Substitutions in a nanobody against a winged helix-turn-helix protein

The target is a winged helix-turn-helix domain-containing protein from Enterobacteriaceae.

Target sequence: MSTISTDLIARIYAASELPLSNDELYREVQRETGMSDAELHELKEFGSDKTRTSGVKHKVRWFQHTLRQAGVIERVPEKRGVWRYS

Starting nanobody, numbered sequentially along the chain: DVQLVESGGGLVQPGGSLRLSCAASGRDSNPLVMGWFRQAPGKAREFVVAILLNGKTYDAVSLEGRFTISRDNAKNTVYLQINSLRPEDTAVYYCASLSILALVNGDYEAYADYWGQGTLVTVSS

A model of the two together, with the target as the first chain:
Amino acid sequence: MSTISTDLIARIYAASELPLSNDELYREVQRETGMSDAELHELKEFGSDKTRTSGVKHKVRWFQHTLRQAGVIERVPEKRGVWRYS
Amino acid sequence: DVQLVESGGGLVQPGGSLRLSCAASGRDSNPLVMGWFRQAPGKAREFVVAILLNGKTYDAVSLEGRFTISRDNAKNTVYLQINSLRPEDTAVYYCASLSILALVNGDYEAYADYWGQGTLVTVSS
Repeated sequence: MSTISTDLIARIYAASELPLSNDELYREVQRETGMSDAELHELKEFGSDKTRTSGVKHKVRWFQHTLRQAGVIERVPEKRGVWRYS
Repeated sequence: DVQLVESGGGLVQPGGSLRLSCAASGRDSNPLVMGWFRQAPGKAREFVVAILLNGKTYDAVSLEGRFTISRDNAKNTVYLQINSLRPEDTAVYYCASLSILALVNGDYEAYADYWGQGTLVTVSS
């Protein structure tokens, strides 16, 4: 099973000819790692308000944020949750 | 793992041009970030230029645009075109694969995972 990492997320965006929504990104991560739907959607508690979200999706968003802060990817204007290489 | 093999080095006159090649093979034959470094005699190895899988490039500011990186993903090969060659370009040129963290942190050599053997470029009057 491939590890979810900054390099994996960056590779997924680099291989895509089109901008990706977050849901498309999650499916690409699933394809690359071989994880099951159950693993992808397993809920965990996060933050001080104890919000329950997918642990995998939360981790993927963390690496996405890292790439965004460094200017490697950017939000597509007027499309929430859709990103592309800068 | 990836294996990198540089070729195309040689003796050239000042003002000339040279194209270096870096063939990638092994488990990851199309690394996400590929880069060129060089090491002149008696000096530290320095970053020259990098290219991402999608073709975006990152170059060292001091090189004045004389170095152009490209890649052909179908051939698993990265190229370095060196124009307007100067005696100070004399060095061993290395191909490397890099983590994306090289770009994130701006520290290219620290995030180089695999290296080629190097190819010598000599620029002589």

Nothing here is measured: every structure and every outcome is a computed prediction.

The first mutant is Leu32Ala, in the binder's CDR1, where leucine packs against the target's helical residues Asp7, Ala10 and Arg11. Due to this substitution, the predicted interaction is severely undermined. No reliable binding arrangement emerges, probably because a methyl group cannot fill the space leucine occupies. The starting design remains the current lead.

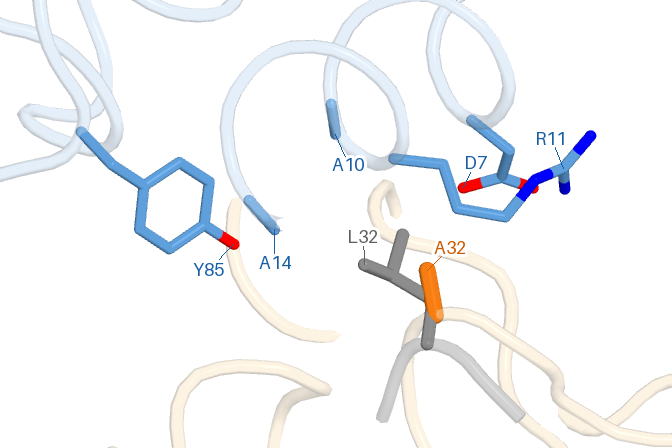
Leu32Ala near target Asp7, Ala10 and Arg11, with the old side chain gray, the new one orange and target residues blue. Each close-up shows one of several predicted models, with close polar atoms joined by dashes; the discussion ignores those that don't recur across predictions.

The next mutant pairs Leu32Ala with Val104Leu in CDR3, where valine rests on the target's Ala70. Predicted outcome: a large loss of affinity. The complex is again unresolved. Leu32Ala is damaging enough alone that little can be learned about leucine at 104.

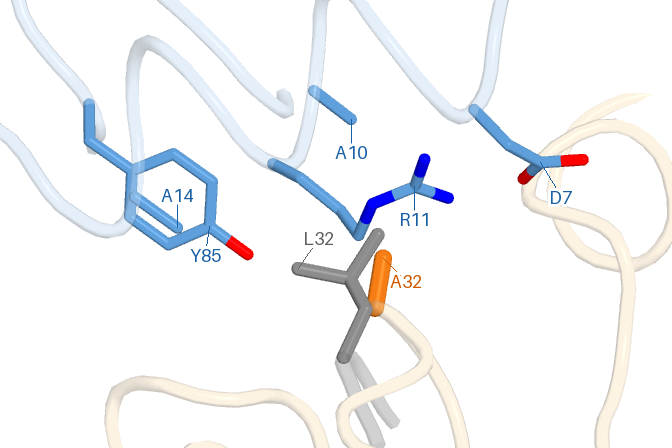
Leu32Ala beside target Asp7, Ala10, Arg11, Ala14 and Tyr85.

Asp28Thr and Leu52Gln come together. In CDR1, Asp28 forms a salt bridge with the target's Arg11; in CDR2, Leu52 packs against Tyr85 on a target strand. The double change helps predicted binding, and this mutant becomes the current lead. Thr28 has no lasting contact, while Gln52 hydrogen-bonds to Tyr85. The binder's Asn54 now leans on Tyr85 and bonds to the target's Ser86 backbone, although binder Asp113 comes near the like-charged Asp7. A better polar fit around Tyr85 may outweigh the lost salt bridge, but neither substitution is tested alone.

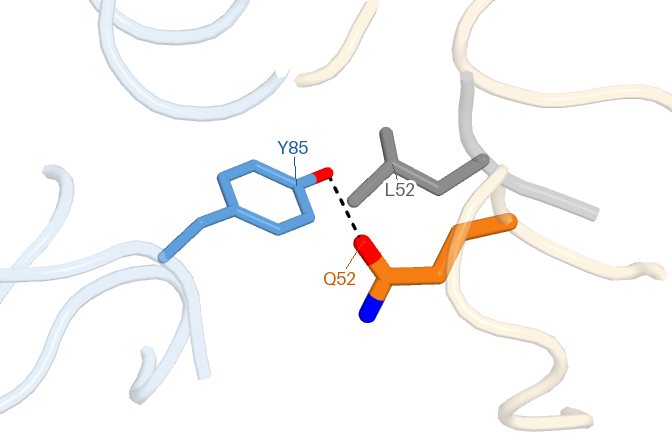
Leu52Gln beside target Tyr85.

Leu53Thr alters a CDR2 residue that only grazes the target's Ala14. Under this substitution, the modelled interface becomes stronger, and the current lead takes on Thr53. Threonine hydrogen-bonds to Tyr85, and Asn54 settles against Ser86. The binder's Asn30 loses its backbone hydrogen bond to Arg11, and Asp113 no longer crowds Asp7. A small hydroxyl-bearing residue seems to suit the polar groups of Tyr85 better than leucine does.

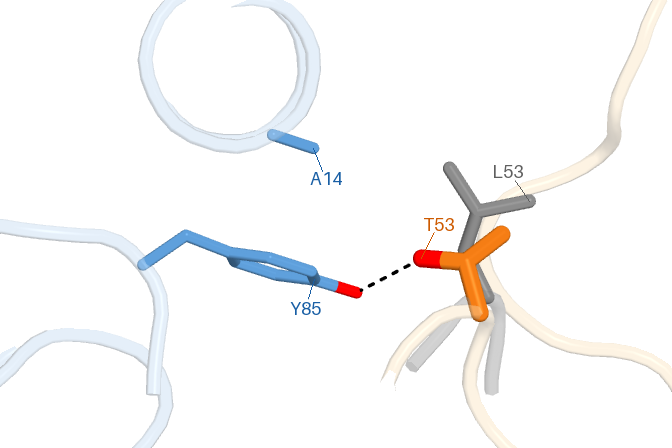
Leu53Thr with target Ala14 and Tyr85.

Thr53Leu reverses that step at the residue bonded to Tyr85, and is combined with Tyr108Phe at a CDR3 position with no regular target contact. After these substitutions, the binder shows a loss in predicted affinity relative to the current lead. Leu53 again just brushes Ala14, the Asn30 bond and the Asp113 charge clash return, and Phe108 stays clear of the target. Losing the bond to Tyr85 is the likelier cause, and Thr53 stays.

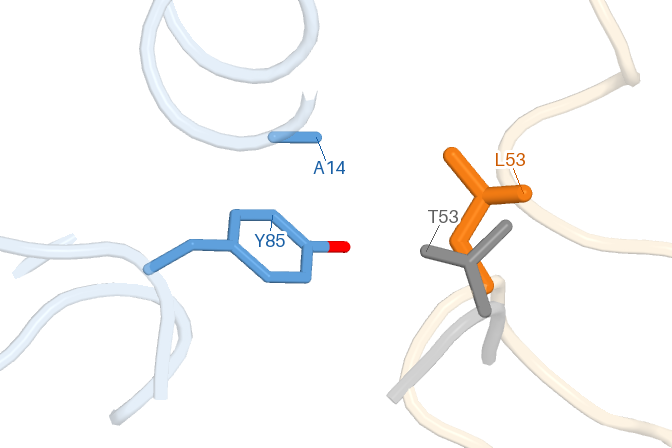
Thr53Leu with target Ala14 and Tyr85.

Thr53Val and Ser99Arg replace two hydrogen-bonding residues, the first partnered with Tyr85 and the second, in CDR3, with Asp7. Due to this pair, the computed interaction is undermined. Val53 merely packs on Tyr85, and Arg99 lies against Asp7 without forming the salt bridge their charges might suggest. Both hydroxyl groups may matter, though their contributions cannot be separated.

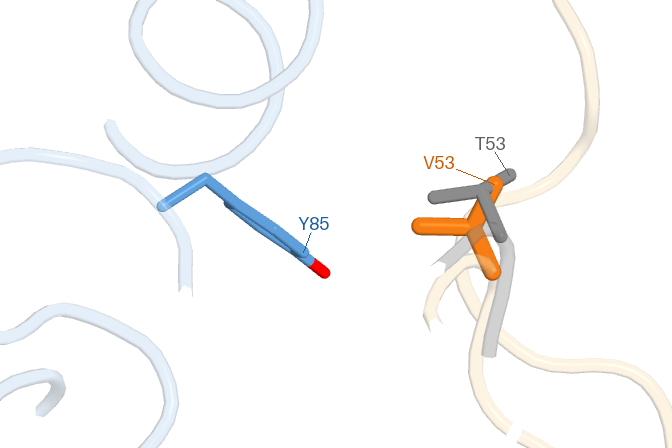
Thr53Val beside target Tyr85.

Another mutant combines Thr53Val, at the Tyr85 contact, with Leu101Phe in CDR3, where leucine lies against the target's helical Thr6. The predicted result is a steep loss of affinity. The nanobody finds no dependable position on the target. Since the previous Val53 mutant still docks, the bulky ring at 101 is a suspect, but it is not tested by itself.

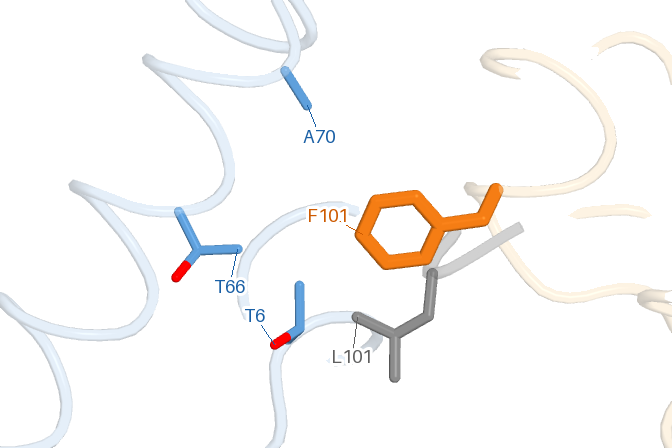
Leu101Phe with target Thr6, Thr66 and Ala70.

Val104Thr changes a residue that, in the current lead, packs on the target's helical Thr66 and Ala70. The change is about neutral for predicted binding and is not carried forward. Threonine touches both residues only lightly. Its shape resembles valine's, which may be why the added polarity is tolerated.

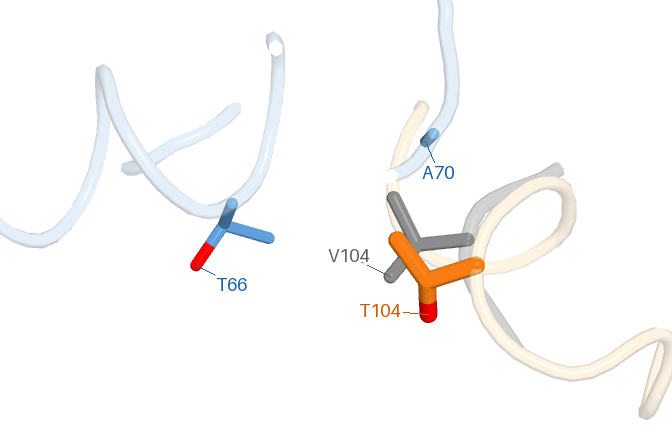
Val104Thr with target Thr66 and Ala70.

Leu32Phe and Leu101Ser alter the leucines that sit against Ala10 and Arg11 and against Thr6, respectively. Under this pair, the interface is expected to become much weaker. No trustworthy complex is obtained. The ring could crowd one site while serine leaves the other uncovered, and this mutant cannot distinguish the two effects.

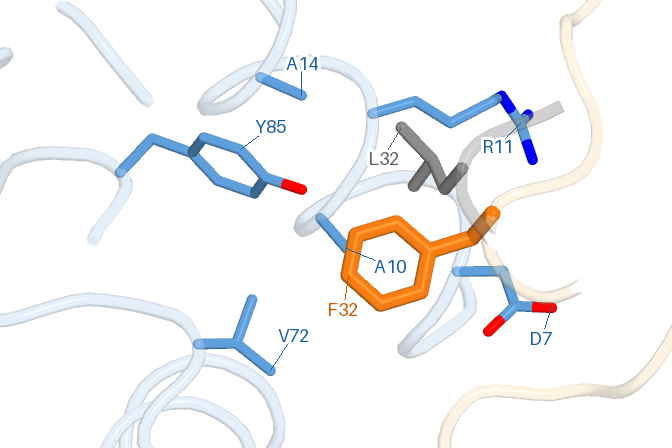
Leu32Phe with target Asp7, Ala10, Arg11, Ala14, Val72 and Tyr85.

Leu32Phe is then tried alone, at the same contact with Ala10 and Arg11. After this substitution, predicted affinity falls far below that of the current lead. The binding arrangement is again uncertain, so phenylalanine is disruptive even with Leu101 intact. With alanine also unfavorable, the site appears to need something close to leucine's size and shape.

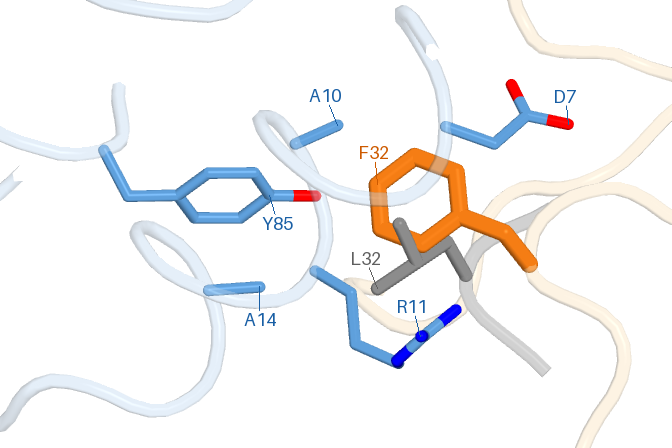
Leu32Phe with target Asp7, Ala10, Arg11, Ala14 and Tyr85.

Leu103Val and Asn105Tyr change two CDR3 residues that make no persistent contact with the target. Due to these substitutions, the predicted interaction is reinforced, and both enter the current lead. Neither new side chain engages the target, so contacts do not explain the gain. An effect on the loop's shape is possible, from either substitution or both.

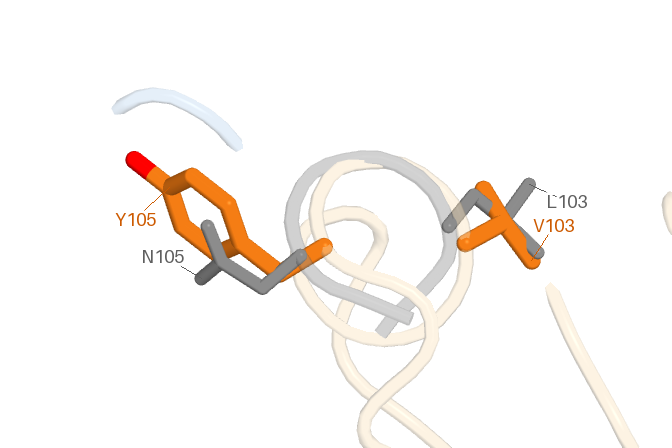
Leu103Val and Asn105Tyr, with no target residue close enough to be drawn.

Ser99His and Val104Trp replace the serine bonded to Asp7 and the valine resting on Thr66 and Ala70. Predicted outcome: a major loss of affinity. The model cannot place this mutant with confidence. Both substitutions put rings where compact side chains meet target helices, and either could push CDR3 away.

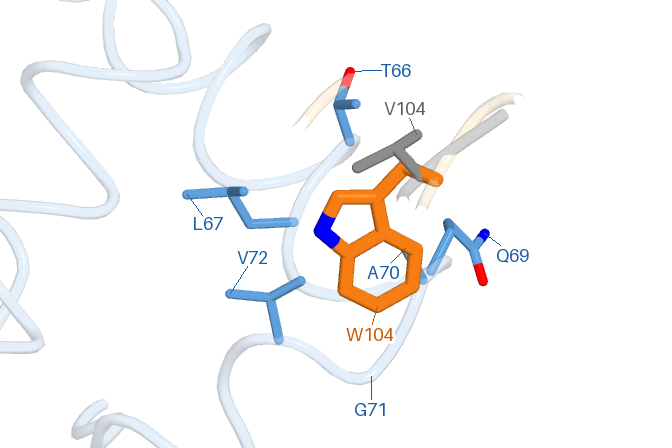
Val104Trp laid onto the earlier design's pose, near target Thr66, Leu67, Gln69 and Ala70.

Leu32Phe is now made in the updated lead, where leucine still contacts Ala10 and Arg11. The change badly hurts predicted binding. This time the complex is defined: the ring touches Ala10 and Arg11 and also reaches Ala14, Val72 and Tyr85. Asn54 gains a backbone hydrogen bond to Tyr85 but loses its packing on Ser86. The extra contacts do not account for the loss; the ring may be wedging the neighboring CDR2 out of its best fit.

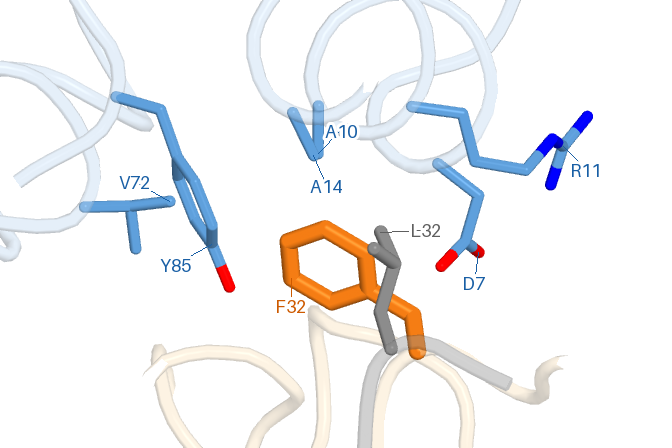
Leu32Phe with target Ala10, Arg11, Ala14, Val72 and Tyr85.

Ser99Pro and Leu101Thr alter the CDR3 residues that hydrogen-bond to Asp7 and pack on Thr6. Under these substitutions, the computed interface becomes far weaker. Pro99 lies against Asp7 but cannot donate a hydrogen bond, and the shorter Thr101 scarcely reaches Thr6. Both probably loosen the hold on this helix, and proline may also constrain the loop.

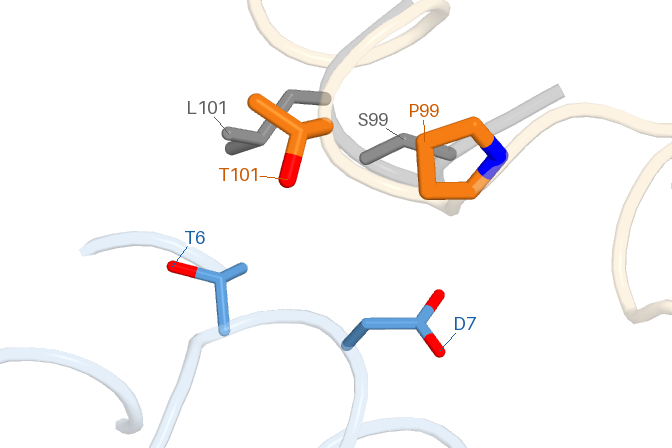
Ser99Pro and Leu101Thr with target Thr6 and Asp7.

Ile100Arg changes a CDR3 residue nestled among the target's Thr6, Asp7, Ala10, Leu67 and Val72, with its backbone hydrogen-bonded to Asp7. After this substitution, the binder shows a large loss in predicted affinity against the current lead. No convincing bound structure results. A long, charged side chain is probably a poor occupant of this largely nonpolar pocket, even with Asp7 nearby.

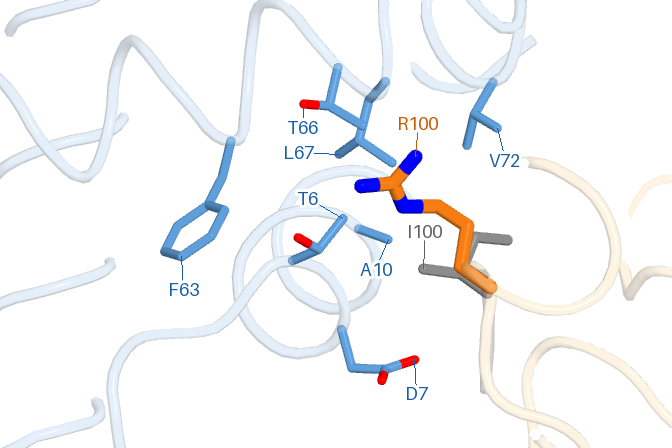
Ile100Arg laid onto the earlier design's pose, among target Thr6, Asp7, Ala10, Leu67 and Val72.

Leu32His and Leu101Ile replace the leucine against Ala10 and Arg11 and the leucine against Thr6. Due to this pair, the predicted interaction is heavily undermined, and the current lead is kept. The nanobody's placement is unresolved. Histidine's polar ring plausibly fits position 32 poorly, in line with the other replacements there, but isoleucine's different branching may contribute too.

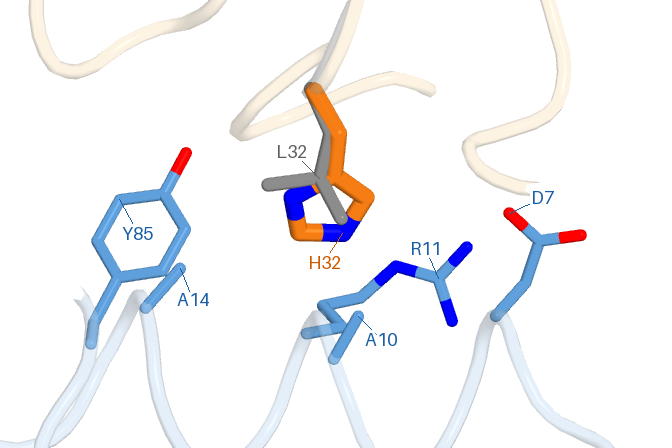
Leu32His laid onto the earlier design's pose, near target Asp7, Ala10 and Arg11.

The best design overall carries Asp28Thr, Leu52Gln, Leu53Thr, Leu103Val and Asn105Tyr. It is predicted to bind far better than the starting nanobody, and its interface is modelled with confidence.

Final sequence: DVQLVESGGGLVQPGGSLRLSCAASGRTSNPLVMGWFRQAPGKAREFVVAIQTNGKTYDAVSLEGRFTISRDNAKNTVYLQINSLRPEDTAVYYCASLSILAVVYGDYEAYADYWGQGTLVTVSS

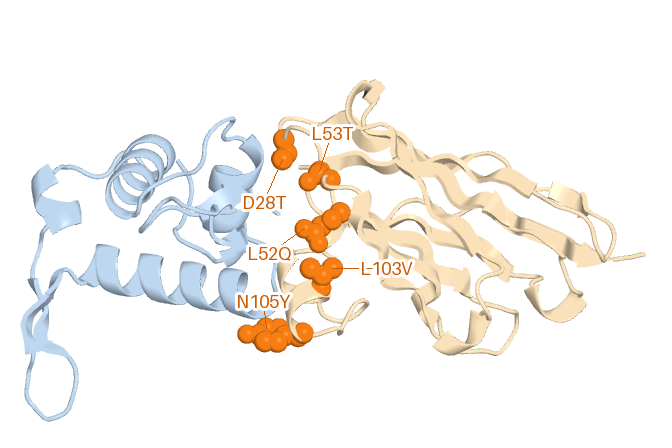
The final complex, with the target pale blue, the binder pale orange and the side chains that differ from the start as orange spheres.

The predictions favor medium-sized aliphatic side chains against this target's helices. The binder's Ile100 fills the pocket lined by Thr6, Ala10, Leu67 and Val72, and Leu32 covers Ala10 and Arg11. Leu101 on Thr6 looks worth keeping, although it is only ever changed alongside another residue. Position 104, facing Thr66 and Ala70, accepts compact valine or threonine.

At the polar sites, the predictions favor neutral hydrogen-bonding partners: Gln52 and Thr53 for the target's Tyr85, with Asn54 packed alongside, and Ser99 with the Ile100 backbone for Asp7. The salt bridge from binder position 28 to Arg11 appears dispensable, and Val103 and Tyr105 are favored as a pair without any steady target contact. The changes to avoid are shrinking Leu32 or replacing it with a ring, putting arginine at 100, and probably removing the hydroxyls at 53 and 99 or adding bulky rings along the contacting face of CDR3.